# Minibinder mutants against a YdhG-like domain-containing protein

Target, a YdhG-like domain-containing protein: MPEKSAPPSTTAKASARTSAKNAVKTVPTQISPLEFIDTADISETRRSDAAVLLELMAQETGQPATMWGPSIIGFGSYHYKYASGREGDAAAAGFSPRKASLVLYGLSSAPGVEPLLERLGKVKRGAGCIYVNKLADVDLDVLRELVRNGYRHMTTADIQSLQSQKGRSE

Starting binder: DFEDEMLELLESGLSPEQEFLMNPLFQAFSSEYPDADPEENSKLFVEFLYEYFGEEEFKAFLKEFQ

Predicted starting complex, target first:
């Protein structure tokens, strides 16, 4: 029962700060990704593309899909810890089918990724993510490589970083 | 100011190691601001980071990238 319920979670402004903190601490949930795709307020095209992405990412990561928070479908995980002591887990790769676009996570961080991104197709890059209107706009073979490379990067870096901080730092 | 320094780091490009540390915050931000456009996201993201950490932890976090 952290202090979260006392000062920041009781007001609108405190709720915004609490919401931001809770959002970063997202963890895998038991809500079915298929259930989310079926019930989300999205177009039929977006729903069909989400089903394709679900399979594509499961294949390239070798991981089952799980929900992270209210709208992110994630594959695998890694642990992070900041110098401040804040820590948590995040999805190693994932996507979110939104009303306006598909949002892809974990695909732009691997070394040497830029040539693949240049070949991916009609996309927009944001802070830590890639916006895709529809999968017909992208080269799925390039997307598979991005998922595979991104997943490997995120889970390999996680192992090295966590072992250095957790184990023998005494 | 520190927010401007963070924005400049984001715009200059992050190394793979920096992206690893930043990615969980990108995911959380994207969930909180689903409709922001890509250019506006950078400013909103820095505001999100400042609200998430608070002033002292934001400075410490920025230090990890310098």

All structures and effects on binding described here were computed, not measured.

Mutant 1. Predicted affinity for the target after P24L was greatly reduced from that of the starting design, the first reference. P24, in the binder's second helix, had rested against target Y78, Y80 and A90. The leucine mutant could not be placed reliably, so its contacts were unknown. The compact proline ring may have fitted this aromatic patch better than a projecting side chain.

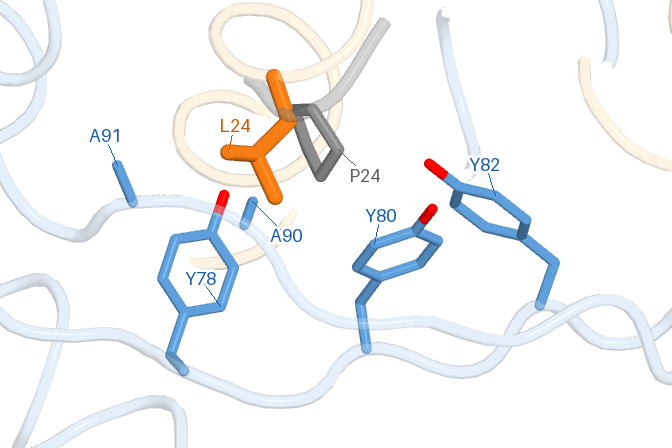
P24L laid onto the starting pose near target Y78, Y80, Y82 and A90, with the old side chain gray, the new one orange and target residues blue. Here and below, any dashes link polar atoms that lie close in one sampled model; a bond that most other predictions lack is treated as absent in the text.

Mutant 2. With P24I applied, modelled binding was again much weaker. Isoleucine branches closer to the backbone than leucine, but it too gave no trustworthy pose. Hydrophobicity alone apparently could not replace proline against target Y78 and Y80.

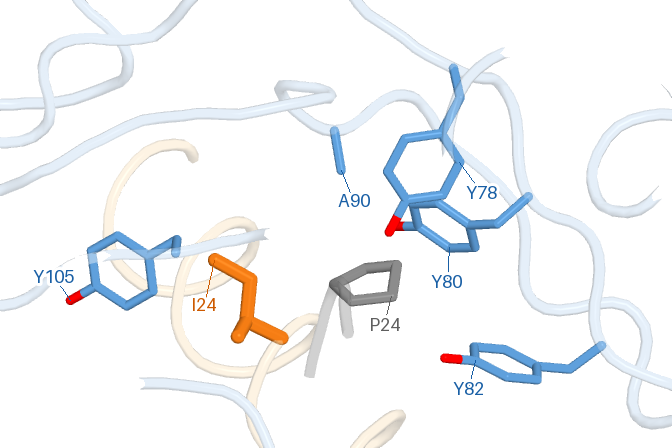
P24I beside target Y78, Y80, Y82, A90 and Y105.

Mutant 3. As a result of P24Y, computed affinity decreased, and the pose was again uncertain. Tyrosine cost less than the smaller aliphatic residues, so bulk was not the whole explanation. Every replacement removed proline's ring and its constraint on the backbone, either of which may have mattered. P24 stayed.

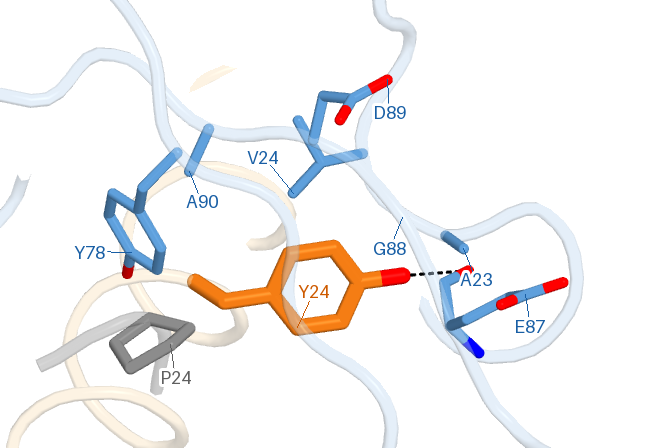
P24Y with target V24, Y78 and E87 to A90.

Mutant 4. With N41I in place, the binder was predicted to bind the target worse. N41, in a binder loop, had hydrogen-bonded to target Y131. Isoleucine has no polar group to make that bond and only grazed the tyrosine, which probably explained the loss.

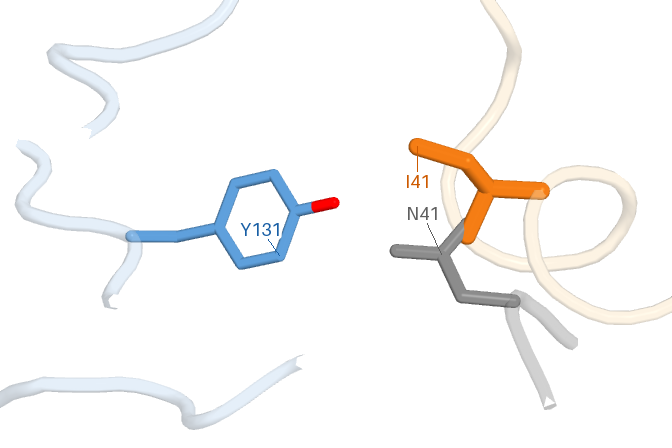
N41I next to target Y131.

Mutant 5. Predicted affinity after F61Y was essentially unchanged. Both rings packed on target Y82 from the binder's fourth helix. The pose shifted: binder D37 gained hydrogen bonds to target A127 and Y131, while binder N23 lost its bond to target Y78 and other packing fell away. These effects may have cancelled, and the change was not kept.

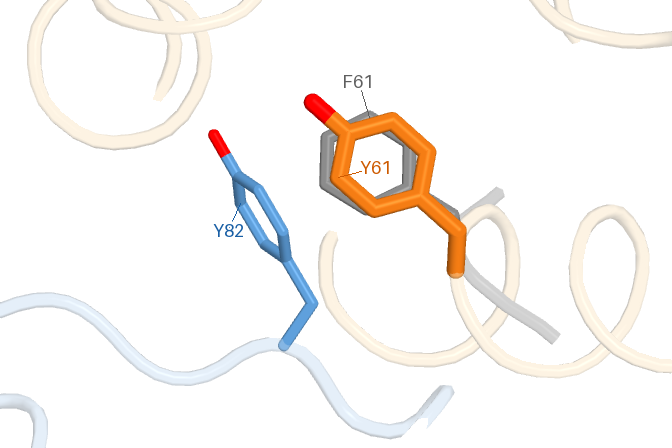
F61Y next to target Y82.

Mutant 6. With F26M applied, modelled binding was greatly enhanced. F26, in the second helix, had lain on target A127 and G128. Methionine kept that packing and also reached C129, suggesting that a flexible chain followed this loop and strand better than a rigid ring. Binder F20 gained contact with target L162, although binder P24 left target A90 and some other packing was lost. This mutant became the reference.

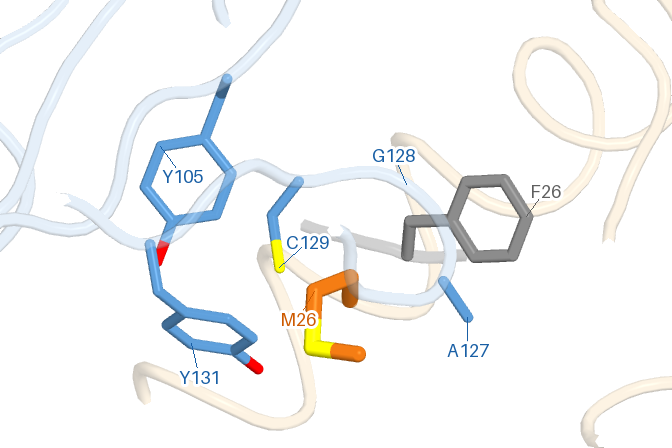
F26M with target Y105, A127, G128, C129 and Y131.

Mutant 7. As a result of L25K, computed affinity fell sharply. Leucine and lysine both packed on target Y82 from the second helix, so the contacts did not explain the drop. One possibility was that lysine put a charge in a sheltered, hydrophobic part of the interface.

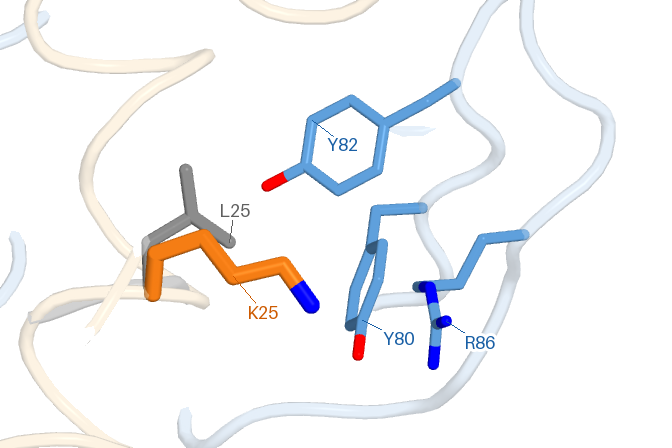
L25K near target Y80, Y82 and R86.

Mutant 8. With N23M in place, the binder was expected to bind worse than the reference. N23, in the second helix, had hydrogen-bonded to target Y78 and packed on M154. Methionine kept M154 and added target A92, Y105 and G106, but gave up the hydrogen bond. The broader packing seemingly did not make up for losing a polar partner for Y78.

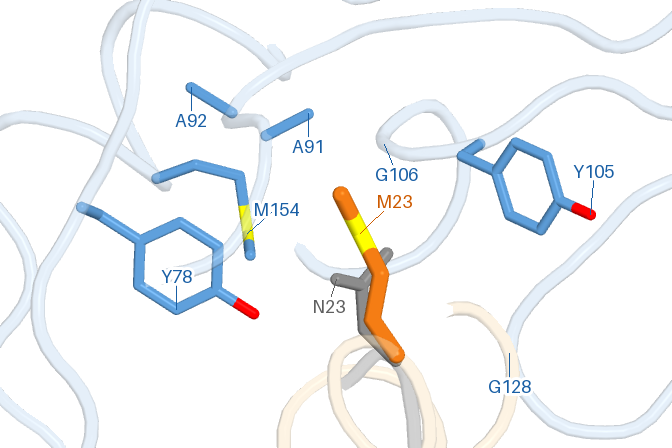
N23M among target Y78, A92, Y105, G106 and M154.

Mutant 9. Predicted affinity after L21M stayed about the same. This second-helix position kept its backbone hydrogen bond to target Y82 but no longer packed on that residue, and binder A36 gained a backbone bond to target R98. Leucine's packing on Y82 thus appeared dispensable. The reference kept L21.

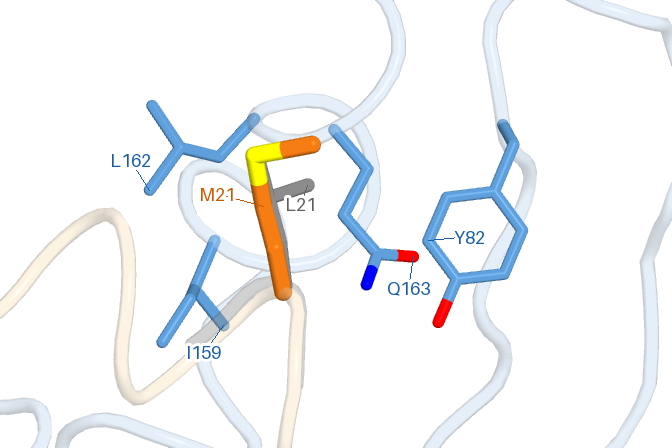
L21M with target Y82, I159, L162 and Q163.

Mutant 10. With E19A applied, modelled binding was reduced. In the reference, E19 of the second helix packed on target S108 and hydrogen-bonded to both S108 and the G128 backbone. Alanine only brushed these loops, probably because it was too short and had no polar group to link them.

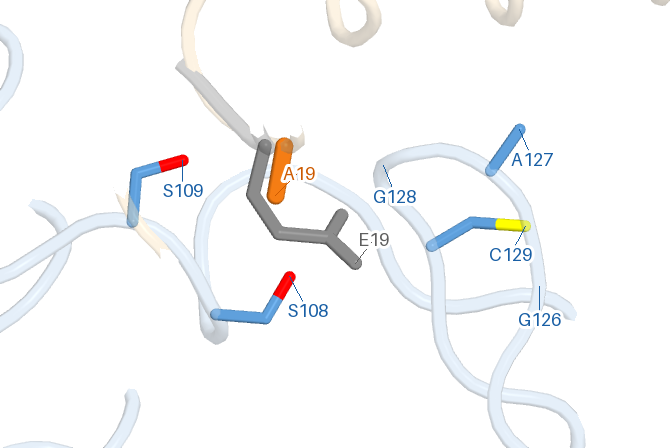
E19A near target S108, S109 and G126 to C129.

Mutant 11. As a result of G54P, computed affinity decreased. G54, in the binder loop between the third and fourth helices, had made no consistent target contact, and proline came only marginally against target R86. Binder S30 lost its backbone bond to target R98. The cost may have been indirect, since proline cannot adopt many turn conformations open to glycine.

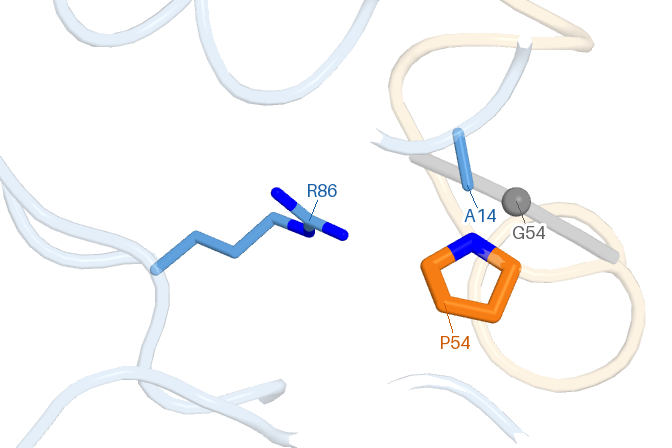
G54P near target A14 and R86.

Mutant 12. With F61I in place, the binder was predicted to bind less well. Isoleucine still packed on target Y82, but binder E19, F20 and S30 lost contacts with target S108, L162 and R98, respectively, despite gains elsewhere. Since tyrosine had been tolerated in the starting design, position 61 seemed to prefer an aromatic ring.

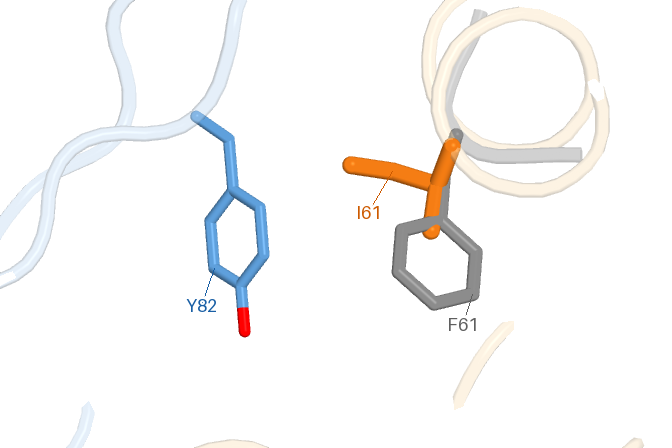
F61I next to target Y82.

Mutant 13. Predicted affinity after Y52Q was roughly unchanged. Y52, in the binder's third helix, had packed on target R86 and bonded to it through the backbone. Glutamine kept only the backbone bond, while binder L25 and A28 picked up target V24. The ring appeared replaceable, but the change was not carried forward.

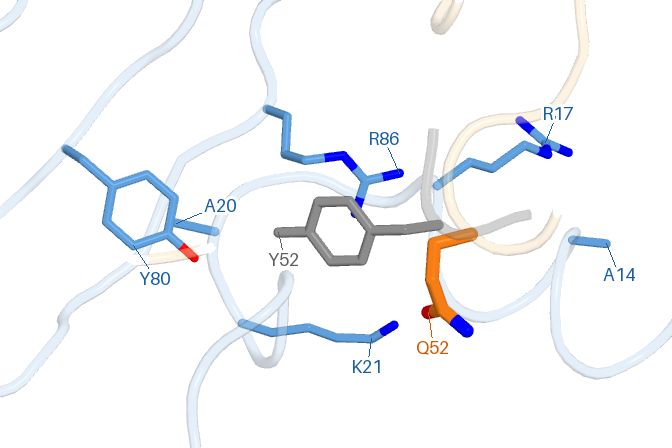
Y52Q with target R17, A20, K21, Y80 and R86.

Mutant 14. With F53L applied, modelled binding was weakened. F53, also in the third helix, had packed on both target Y82 and R86. Leucine reached only R86, the pose shifted, and binder E64 also left Y82. The smaller side chain may have supported this arrangement less well, even though binder E57 gained contacts with target S84 and R86.

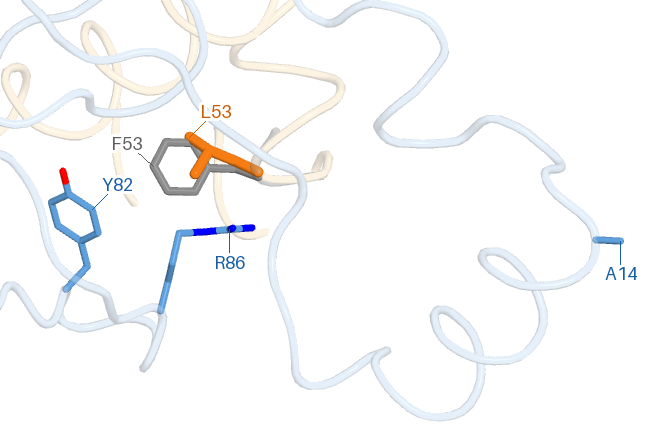
F53L near target Y82 and R86.

Mutant 15. As a result of F48R, computed affinity declined. F48, in the third helix, had no persistent target contact, and arginine merely skimmed target T18, A20 and N22. Several contacts elsewhere were exchanged, and the hydrogen bond from binder E19 to target S108 was lost. The phenylalanine may have been supporting the binder's own fold, though the contacts could not establish this.

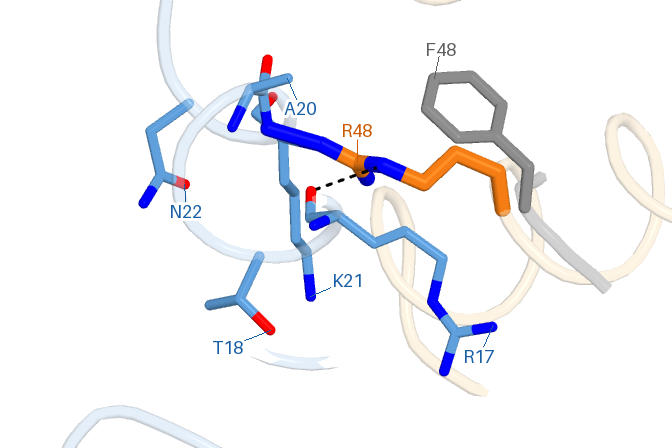
F48R near target R17, T18, A20, K21 and N22.

Mutant 16. With Q27L in place, the binder was expected to bind worse. Q27, in the second helix, had packed on target I72 and Y105 while hydrogen-bonding to the A91 backbone. Leucine extended the packing to target A90 and A91 but could not make the bond. As at position 23, extra nonpolar contact seemed a poor trade for an amide.

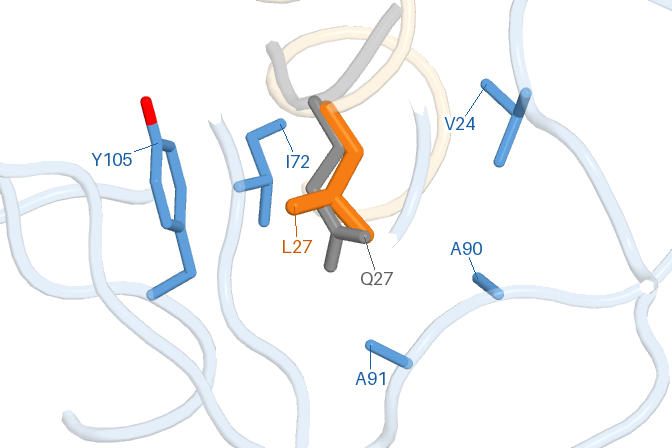
Q27L among target I72, A90, A91 and Y105.

Mutant 17. Predicted affinity after E39D was reduced. E39, in a binder loop, had formed a salt bridge with target K124. The shorter aspartate instead bonded to target Y131 and the A127 backbone, and binder E40 took over the salt bridge. Binder M26 lost target C129 and binder P38 lost target Y131, so the rearrangement may have cost more than its new bonds returned.

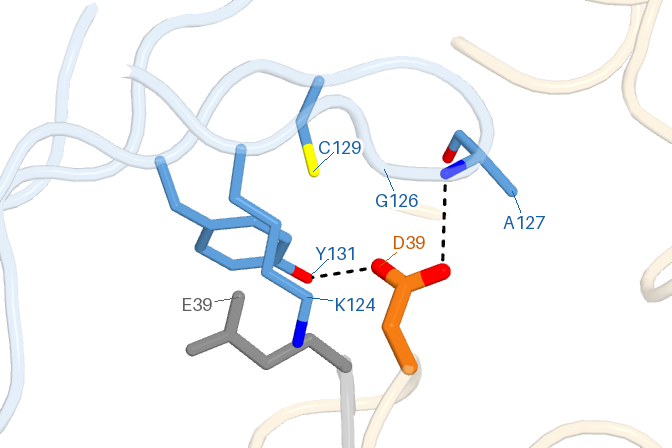
E39D with target K124, G126, A127, C129 and Y131.

Mutant 18. With E19N applied, modelled binding was enhanced. Where glutamate had bonded to target S108 and the G128 backbone, asparagine bonded to the backbones of both and packed on both. A short, neutral amide can donate as well as accept hydrogen bonds, which plausibly suited these loops better than either glutamate or alanine. Binder N23 also gained a bond to the target G128 backbone, while binder F53 and E64 lost packing on target Y82. This mutant became the reference.

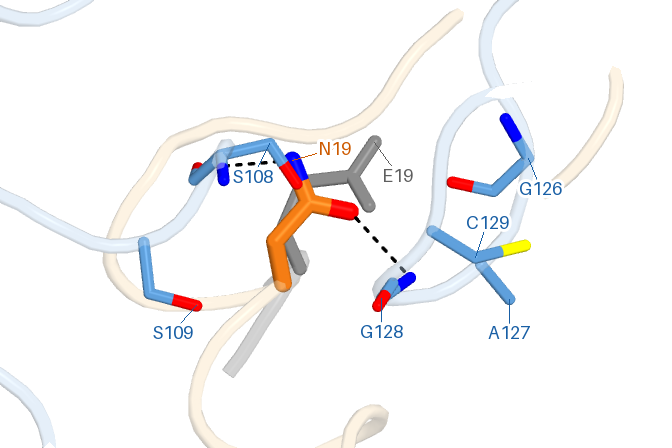
E19N near target S108, S109 and G126 to C129.

The best design overall carried F26M and E19N. It had a confidently modelled interface and was predicted to bind far better than the starting design.

Final binder: DFEDEMLELLESGLSPEQNFLMNPLMQAFSSEYPDADPEENSKLFVEFLYEYFGEEEFKAFLKEFQ

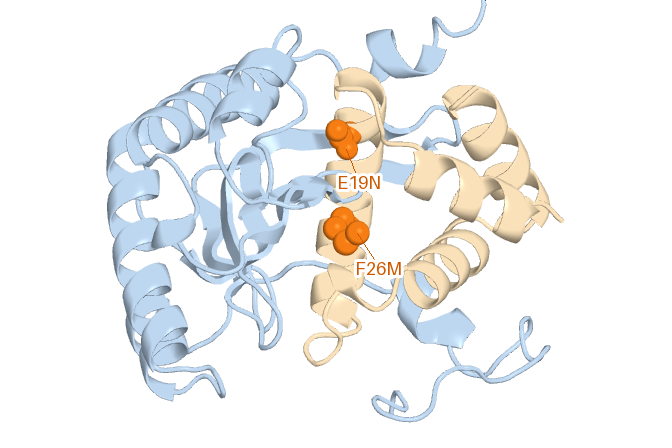
The final complex, with the target pale blue, the binder pale orange and the changed side chains as orange spheres.

The predictions favored an interface built on the binder's second helix. They preferred flexible methionine at 26 against target A127 and C129, proline at 24 against target Y78 and Y80, and leucine over lysine at 25 against target Y82. Between these nonpolar contacts they favored amides: N19 for the target S108 and G128 backbones, N23 for target Y78 and G128, and Q27 for the target A91 backbone. Binder F20, never varied, packed broadly on the target surface around M154 and L162.

Outside that helix, the predictions favored aromatic residues at binder positions 53 and 61, near target R86 and Y82, glutamate at 39 for target K124, and asparagine over isoleucine at 41. Binder positions 21 and 52, which bonded through their backbones, tolerated the replacements tried. The changes to avoid, by these predictions, were replacing P24, putting lysine at 25, trading hydrogen-bonding side chains for hydrophobic ones, and assuming that residues with little target contact, such as binder F48 and G54, were free to vary.